The starting design is a nanobody directed at a carrier domain-containing protein from Pseudomonadota. All structures and outcomes here are model predictions, so experiments might show something different.

Target sequence: MSTQGLEVIYTAIDELNAQSDDAPIAKDPDTRLFGADGGIDSLALVNLVVALEQNIEDTLGKTVVLVHEDVMAMENNPFNTVATLAEYLNGVLAEA

Starting nanobody: EVQLVESGGGLVQAGGSLRLSCVASGIPVEYAWIAWYRQPPGNERDWVATIWLYAASEADSVKGRFTVSRDNAKNTLYLQMNSLEPEDTATYYCWDQQDEIWGQGTLVTVSS

Computed backbone of the complex, before any changes:
Amino acid sequence: MSTQGLEVIYTAIDELNAQSDDAPIAKDPDTRLFGADGGIDSLALVNLVVALEQNIEDTLGKTVVLVHEDVMAMENNPFNTVATLAEYLNGVLAEA
Amino acid sequence: EVQLVESGGGLVQAGGSLRLSCVASGIPVEYAWIAWYRQPPGNERDWVATIWLYAASEADSVKGRFTVSRDNAKNTLYLQMNSLEPEDTATYYCWDQQDEIWGQGTLVTVSS
């Protein structure tokens, strides 16, 4: 397994898509998560964050906090796409 | 439909304090990525503070003086502004980044 962040995201996306929804979230690095044009809605994004934190705890036994002060101050939102989120998660997981 | 309505602006002397409110409808503020921006007269909108989930951050120019918070029961975002300076004079806006919705703004004037 070469990319923990991406795999955790795809598992969380599968969980969200299993809910009743009009349009499934695509499992692709370029999938947009944030923003009115192509992003997912605000509740879905919160559910994704919760699912990521839960899956990291269930799979790796680590309790992580993905949303913190430094993220809020960034000009480049790590939640913009699956790819940027995967890179962010890889960094978080390397330190935990 | 998401709507944001700011209030609480007004005239205040330098060194004073003011609390702005942003009442949201159509989205629970608990889940929303909502920010405060300000537009000084004749200038572009500048980021002031953001709150999302359990985290918040303020711009360096206001850090230590301004605090963003929310009241989920009232579905309202707040900006507490202390130690106001004339340079803080601006129209203050709420911004829902996920839905890309702005409020109408509330004017804050800080006199020397």

Residues are numbered sequentially along each chain, not by an antibody scheme. The nanobody's CDR2 lies across a largely hydrophobic patch formed by target L45, V46, V49, V65, V67, M72 and F79. CDR1 reaches target L43, V46 and F34, and CDR3 meets the loop carrying F34 and A36. From the framework, W47 rests on target A73 and K63 forms a salt bridge with target E69.

Every replacement is in the nanobody. Each mutant is compared with the template, the best design so far, which is initially the starting design.

## Mutant 1

What happens when S57G removes a small polar side chain from CDR2?

Result: The score is about the same, and the template stays. S57 packs against target E69 and M72, while glycine only grazes them, suggesting that the serine contributes little.

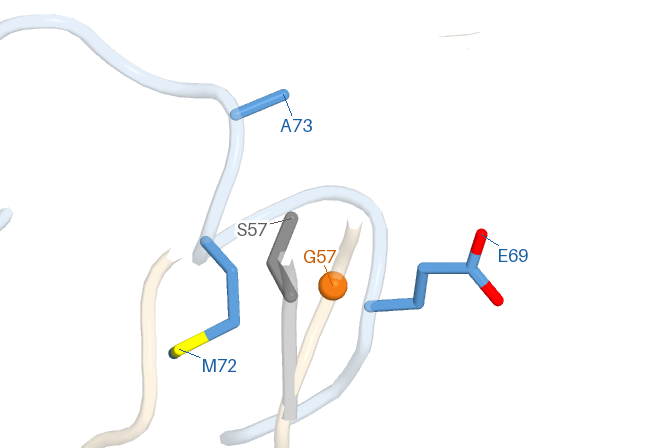
S57G near target E69, M72 and A73, with the old side chain gray, the new one orange and target residues blue. Only one of the repeated predictions is pictured each time, with dashes for its possible hydrogen bonds; the description keeps to bonds found in a majority of the models.

## Mutant 2

How does the same position respond to a branched hydrocarbon, S57L?

Result: The predicted effect is negative, so serine remains. The mutant cannot be placed confidently on the target. Leucine might suit target M72, but may fit awkwardly beside the charged E69 that serine also touches.

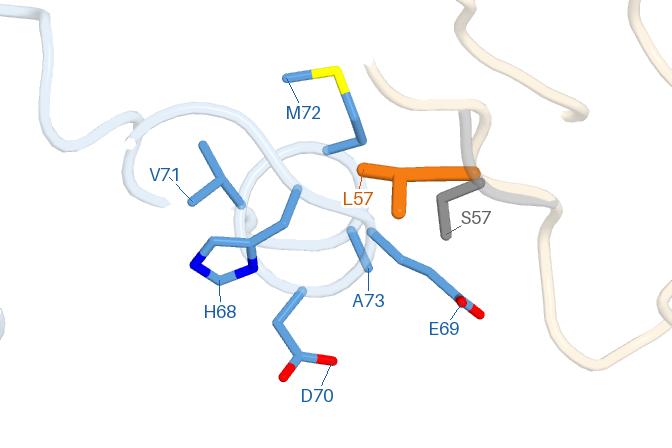
S57L, laid onto the earlier design's pose, near target H68, E69 and M72.

## Mutant 3

What follows from combining I27L and Y31K in CDR1 with E100R in CDR3?

Result: This mutant scores below the template and is dropped. Originally, I27 brushes target S42, Y31 packs on L43 and V46, and E100 rests on A36. The new pose is uncertain. Lysine seems a poor partner for hydrophobic L43 and V46, but no single replacement can be blamed.

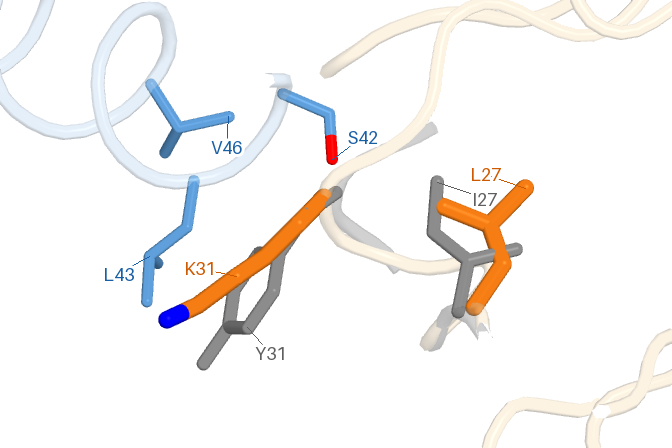
Y31K and I27L, laid onto the earlier design's pose, near target S42, L43 and V46.

## Mutant 4

What does Q98L do by exchanging an amide for a hydrocarbon in CDR3?

Result: Predicted affinity falls, and glutamine is kept. Q98 packs on target F34 and S42, and its backbone hydrogen-bonds to that of A36. Leucine yields no reliable pose. It could in principle make the same backbone bond, so the glutamine's shape or polarity probably matters.

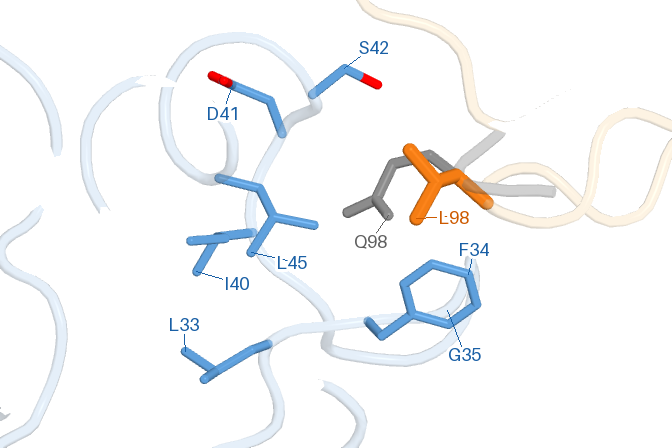
Q98L near target F34, D41 and S42.

## Mutant 5

How does Y54V, a much smaller residue in CDR2, compare?

Result: It is inferior by the score and is discarded. Y54 packs on target V65 and V67 and hydrogen-bonds to E53 and the V67 backbone. Valine has neither the reach nor the hydroxyl of tyrosine, which may explain why its pose is unresolved.

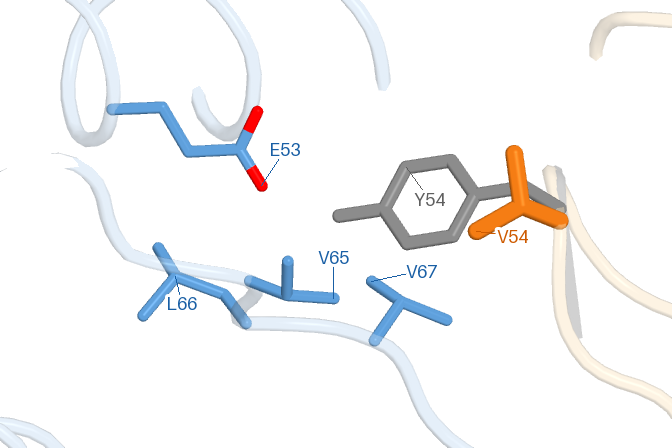
Y54V, laid onto the earlier design's pose, near target E53, V65 and V67.

## Mutant 6

What is the joint effect of Y54F and A55T in CDR2 and E100Y in CDR3?

Result: The predicted effect is strongly negative, and the template is unchanged. No dependable pose emerges. Phenylalanine lacks the hydroxyl suited to target E53, threonine adds bulk where A55 meets V67 and H68, and tyrosine puts a ring where E100 meets A36. Any of these could contribute.

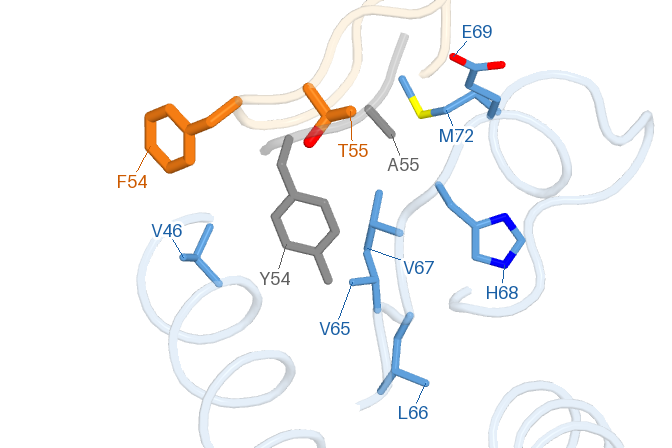
A55T and Y54F near target V65, V67 and H68.

## Mutant 7

What comes of L53M, which swaps one hydrophobic CDR2 residue for another?

Result: Predicted affinity rises, and this mutant becomes the template. L53 packs on target V46, V49 and V67, whereas methionine retains only V46 and V49. The contacts alone do not explain the gain, though a flexible, unbranched chain may fit these helical valines more comfortably.

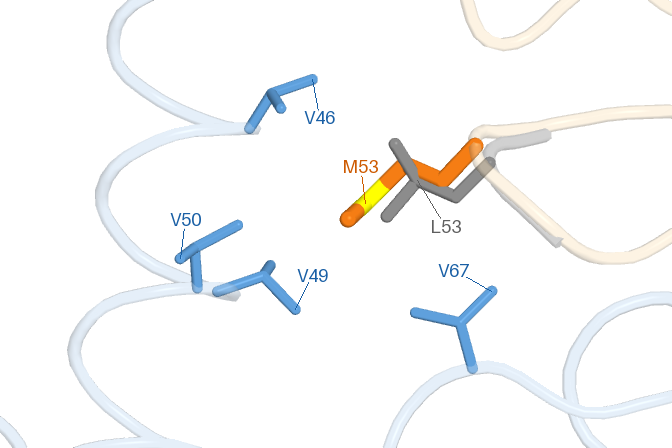
L53M near target V46, V49 and V67.

## Mutant 8

Does adding a negative charge to CDR3 through Q97E matter?

Result: The score barely moves, so Q97 stays. Both residues pack on target F34, and their similar shapes probably make them interchangeable here.

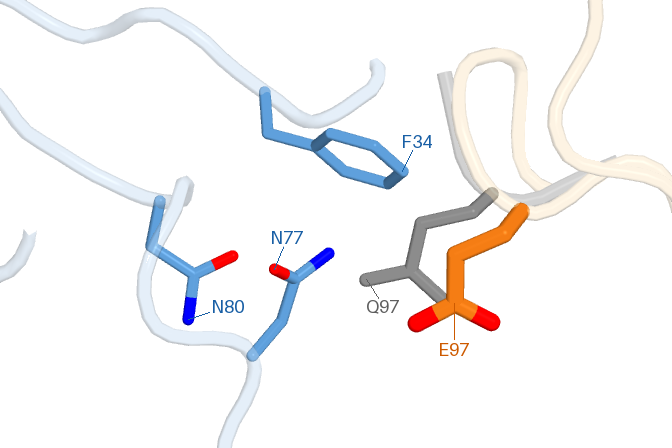
Q97E near target F34, N77 and N80.

## Mutant 9

What happens when Y31S trades a CDR1 ring for a small polar group?

Result: Predicted affinity falls sharply, and Y31 is retained. In this template, tyrosine covers target S42, L43 and V46. Serine touches and hydrogen-bonds to S42 but leaves the other two. The new bond apparently cannot repay the lost hydrophobic packing.

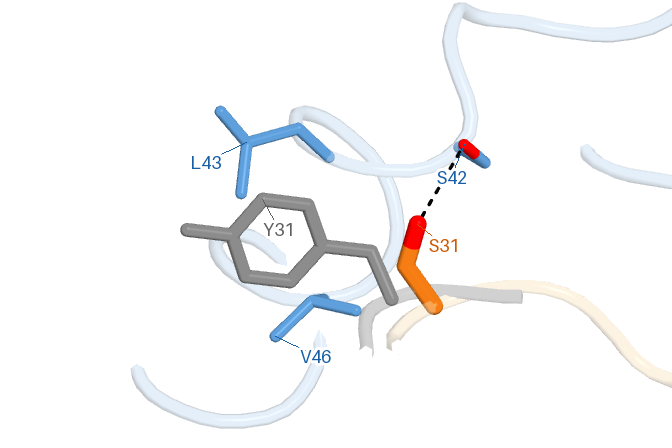
Y31S near target S42, L43 and V46.

## Mutant 10

How do S57G and Q97E fare together with E58Y in CDR2?

Result: The combination scores above the template and replaces it. G57 loosens contact with target E69 and M72, and E97 still packs on F34. Y58 skims E69, whereas E58 had no steady contact. Elsewhere, the nanobody's A55 loses its packing on target M72.

S57G and Q97E were each neutral alone, so removing a negative charge near target E69 is a plausible cause. E58Y is not tested alone, however, and the replacements may act jointly.

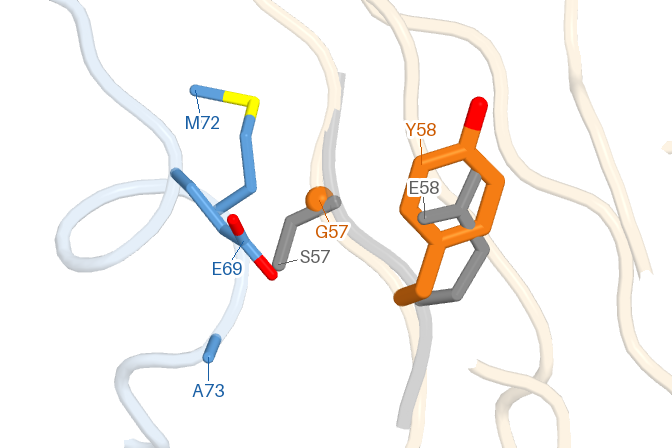
S57G and E58Y near target E69, M72 and A73.

## Mutant 11

What does an acidic residue in CDR2, A56E, change?

Result: The predicted effect is neutral, and alanine stays. Either residue only brushes target E69 and M72. Nearby, W52 gains target F34 but loses M72, Y58 gains a backbone hydrogen bond to target E69, and E100 leaves target A36. These shifts may offset one another.

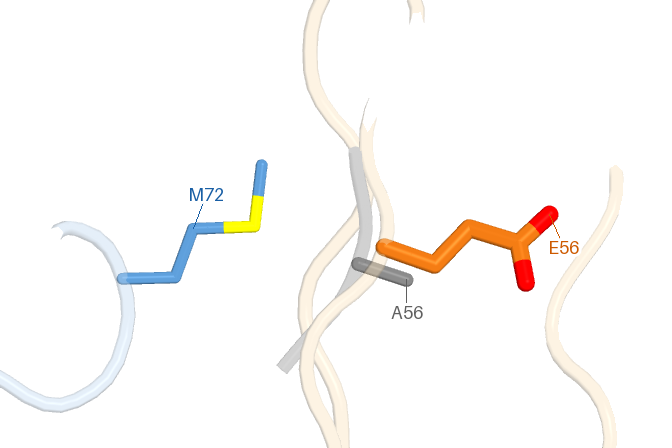
A56E near target M72.

## Mutant 12

What follows when Y31F removes just the hydroxyl from this CDR1 residue?

Result: The mutant scores level with the template, which keeps Y31. Phenylalanine covers target S42, L43 and V46 just as tyrosine does. Together with Y31S, this points to the ring as the useful part.

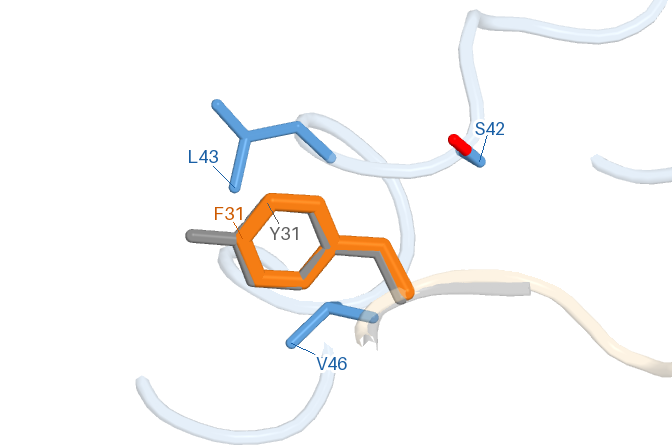
Y31F near target S42, L43 and V46.

## Mutant 13

How does Y58M, a flexible chain in place of a CDR2 ring, perform?

Result: Predicted affinity is essentially unchanged, and Y58 remains. Tyrosine's faint touch on target E69 gives way to no steady contact. The gain in mutant 10 therefore seems not to require a ring here.

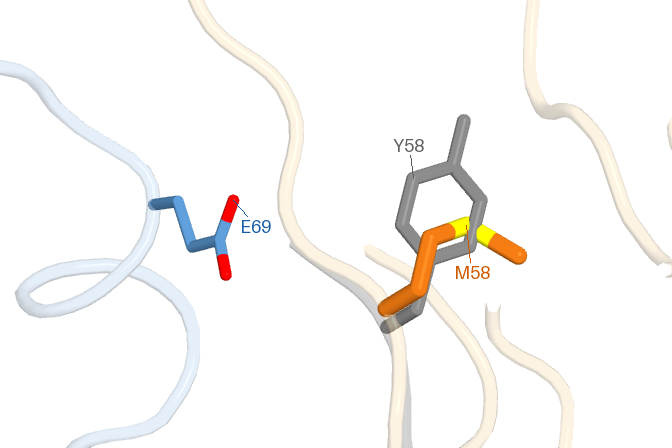
Y58M near target E69.

## Mutant 14

What is the effect of a hydrophobic residue in CDR3, E97I?

Result: It is predicted to destabilize the complex and is not adopted. Isoleucine packs on target F34 as glutamate does, and the nanobody's W33 even gains target F79. The contacts leave the decline unexplained, although the site may prefer an unbranched chain with a polar tip.

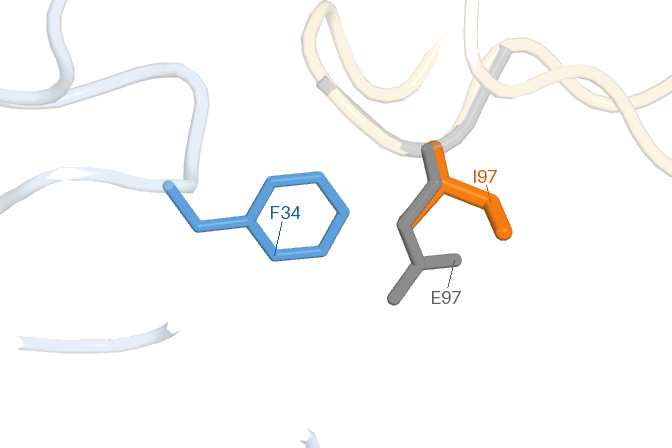
E97I near target F34.

## Mutant 15

How does the design respond to W52T, which shrinks a CDR2 tryptophan?

Result: It scores far below the template, so W52 stays. Tryptophan spans target L45, V49, V67, M72 and F79, while the threonine mutant has no trustworthy pose. So small a side chain probably leaves this hydrophobic hollow unfilled.

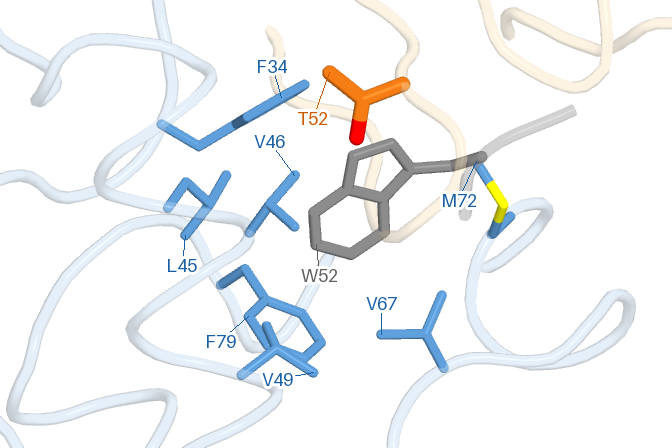
W52T near target L45, V49, V67, M72 and F79.

## Mutant 16

What does replacing a CDR1 proline, P28I, do?

Result: The mutant is superior by the score and becomes the template. Neither residue makes steady contact with the target, so the contacts offer no explanation. Removing proline's backbone constraint might let CDR1 settle differently.

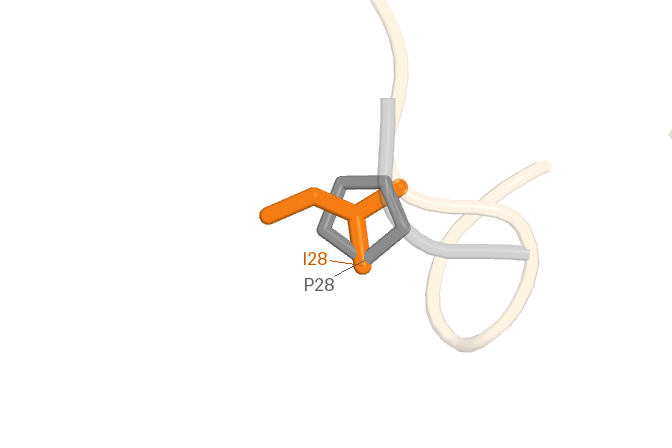
Close-up of P28I, with no target residue near enough to be drawn.

## Mutant 17

What happens when G57R puts a long, positive side chain into CDR2?

Result: There is no clear change in predicted affinity, and glycine is kept. Arginine packs on target E69, M72 and A73, going beyond glycine's light touch. Meanwhile, the nanobody's W47 loses target A73 and W52 loses M72, so the gains may simply displace existing contacts. Arginine's tolerance here suggests that size alone was not leucine's problem, although the templates differ.

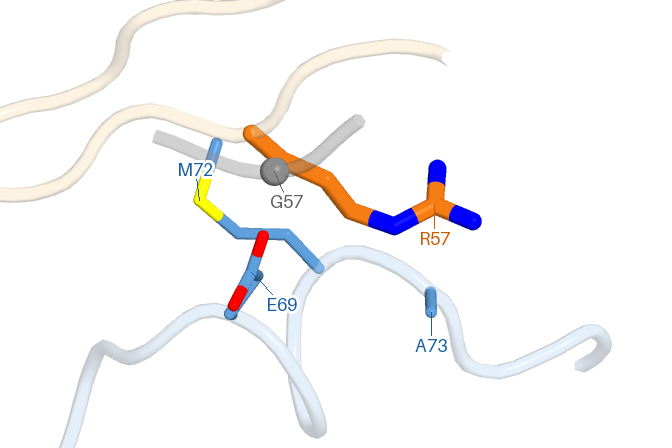
G57R near target E69, M72 and A73.

## Mutant 18

How does a large aromatic residue in CDR3, E97W, compare?

Result: It is predicted to destabilize the complex greatly, and E97 stays. Tryptophan keeps target F34 and adds M74, N77 and N80, while the nanobody's T50 gains a hydrogen bond to the target's M72 backbone. These added contacts do not account for the loss. As with isoleucine, a hydrophobic group may be unsuited to a site bordered by asparagines.

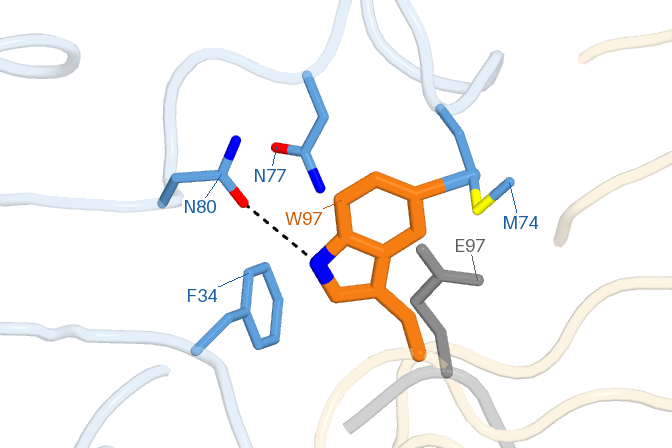
E97W near target F34, M74, N77 and N80.

## What this target wants

The best design overall is mutant 16, carrying P28I, L53M, S57G, E58Y and Q97E. It scores far above the starting design, and its predicted interface is confident.

Final nanobody: EVQLVESGGGLVQAGGSLRLSCVASGIIVEYAWIAWYRQPPGNERDWVATIWMYAAGYADSVKGRFTVSRDNAKNTLYLQMNSLEPEDTATYYCWDEQDEIWGQGTLVTVSS

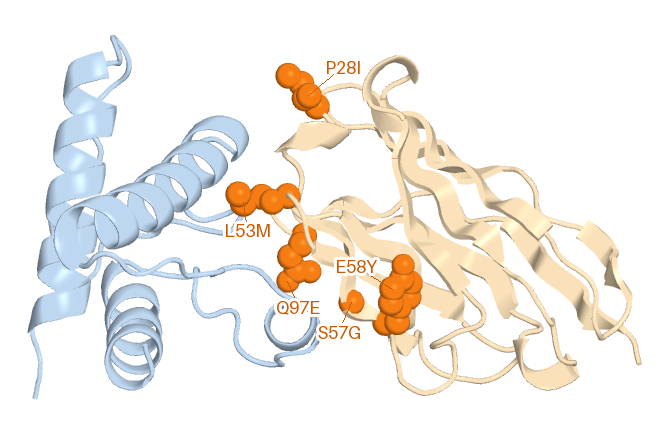
The final complex, with the target pale blue, the nanobody pale orange and side chains that differ from the start as orange spheres.

The predictions favor a hydrophobic center with polar residues around it. In the nanobody, W52 fills the hollow around target L45, V67 and F79, methionine suits position 53 against V46 and V49, and Y54 combines packing with a hydrogen bond to target E53. Position 31 favors an aromatic ring, tyrosine or phenylalanine, over target L43. Beside target F34, glutamine or glutamate suits position 97, and glutamine suits 98. The nanobody's W33, W47, T50 and K63 also contact the target in the final design, but their importance is untested.

Positions 56 to 58 allow more variety, and isoleucine is favored over proline at 28 without steady target contact. The predictions argue against small residues at 31, 52 and 54, leucine at 57 or 98, and isoleucine or tryptophan at 97, even where a replacement adds contacts.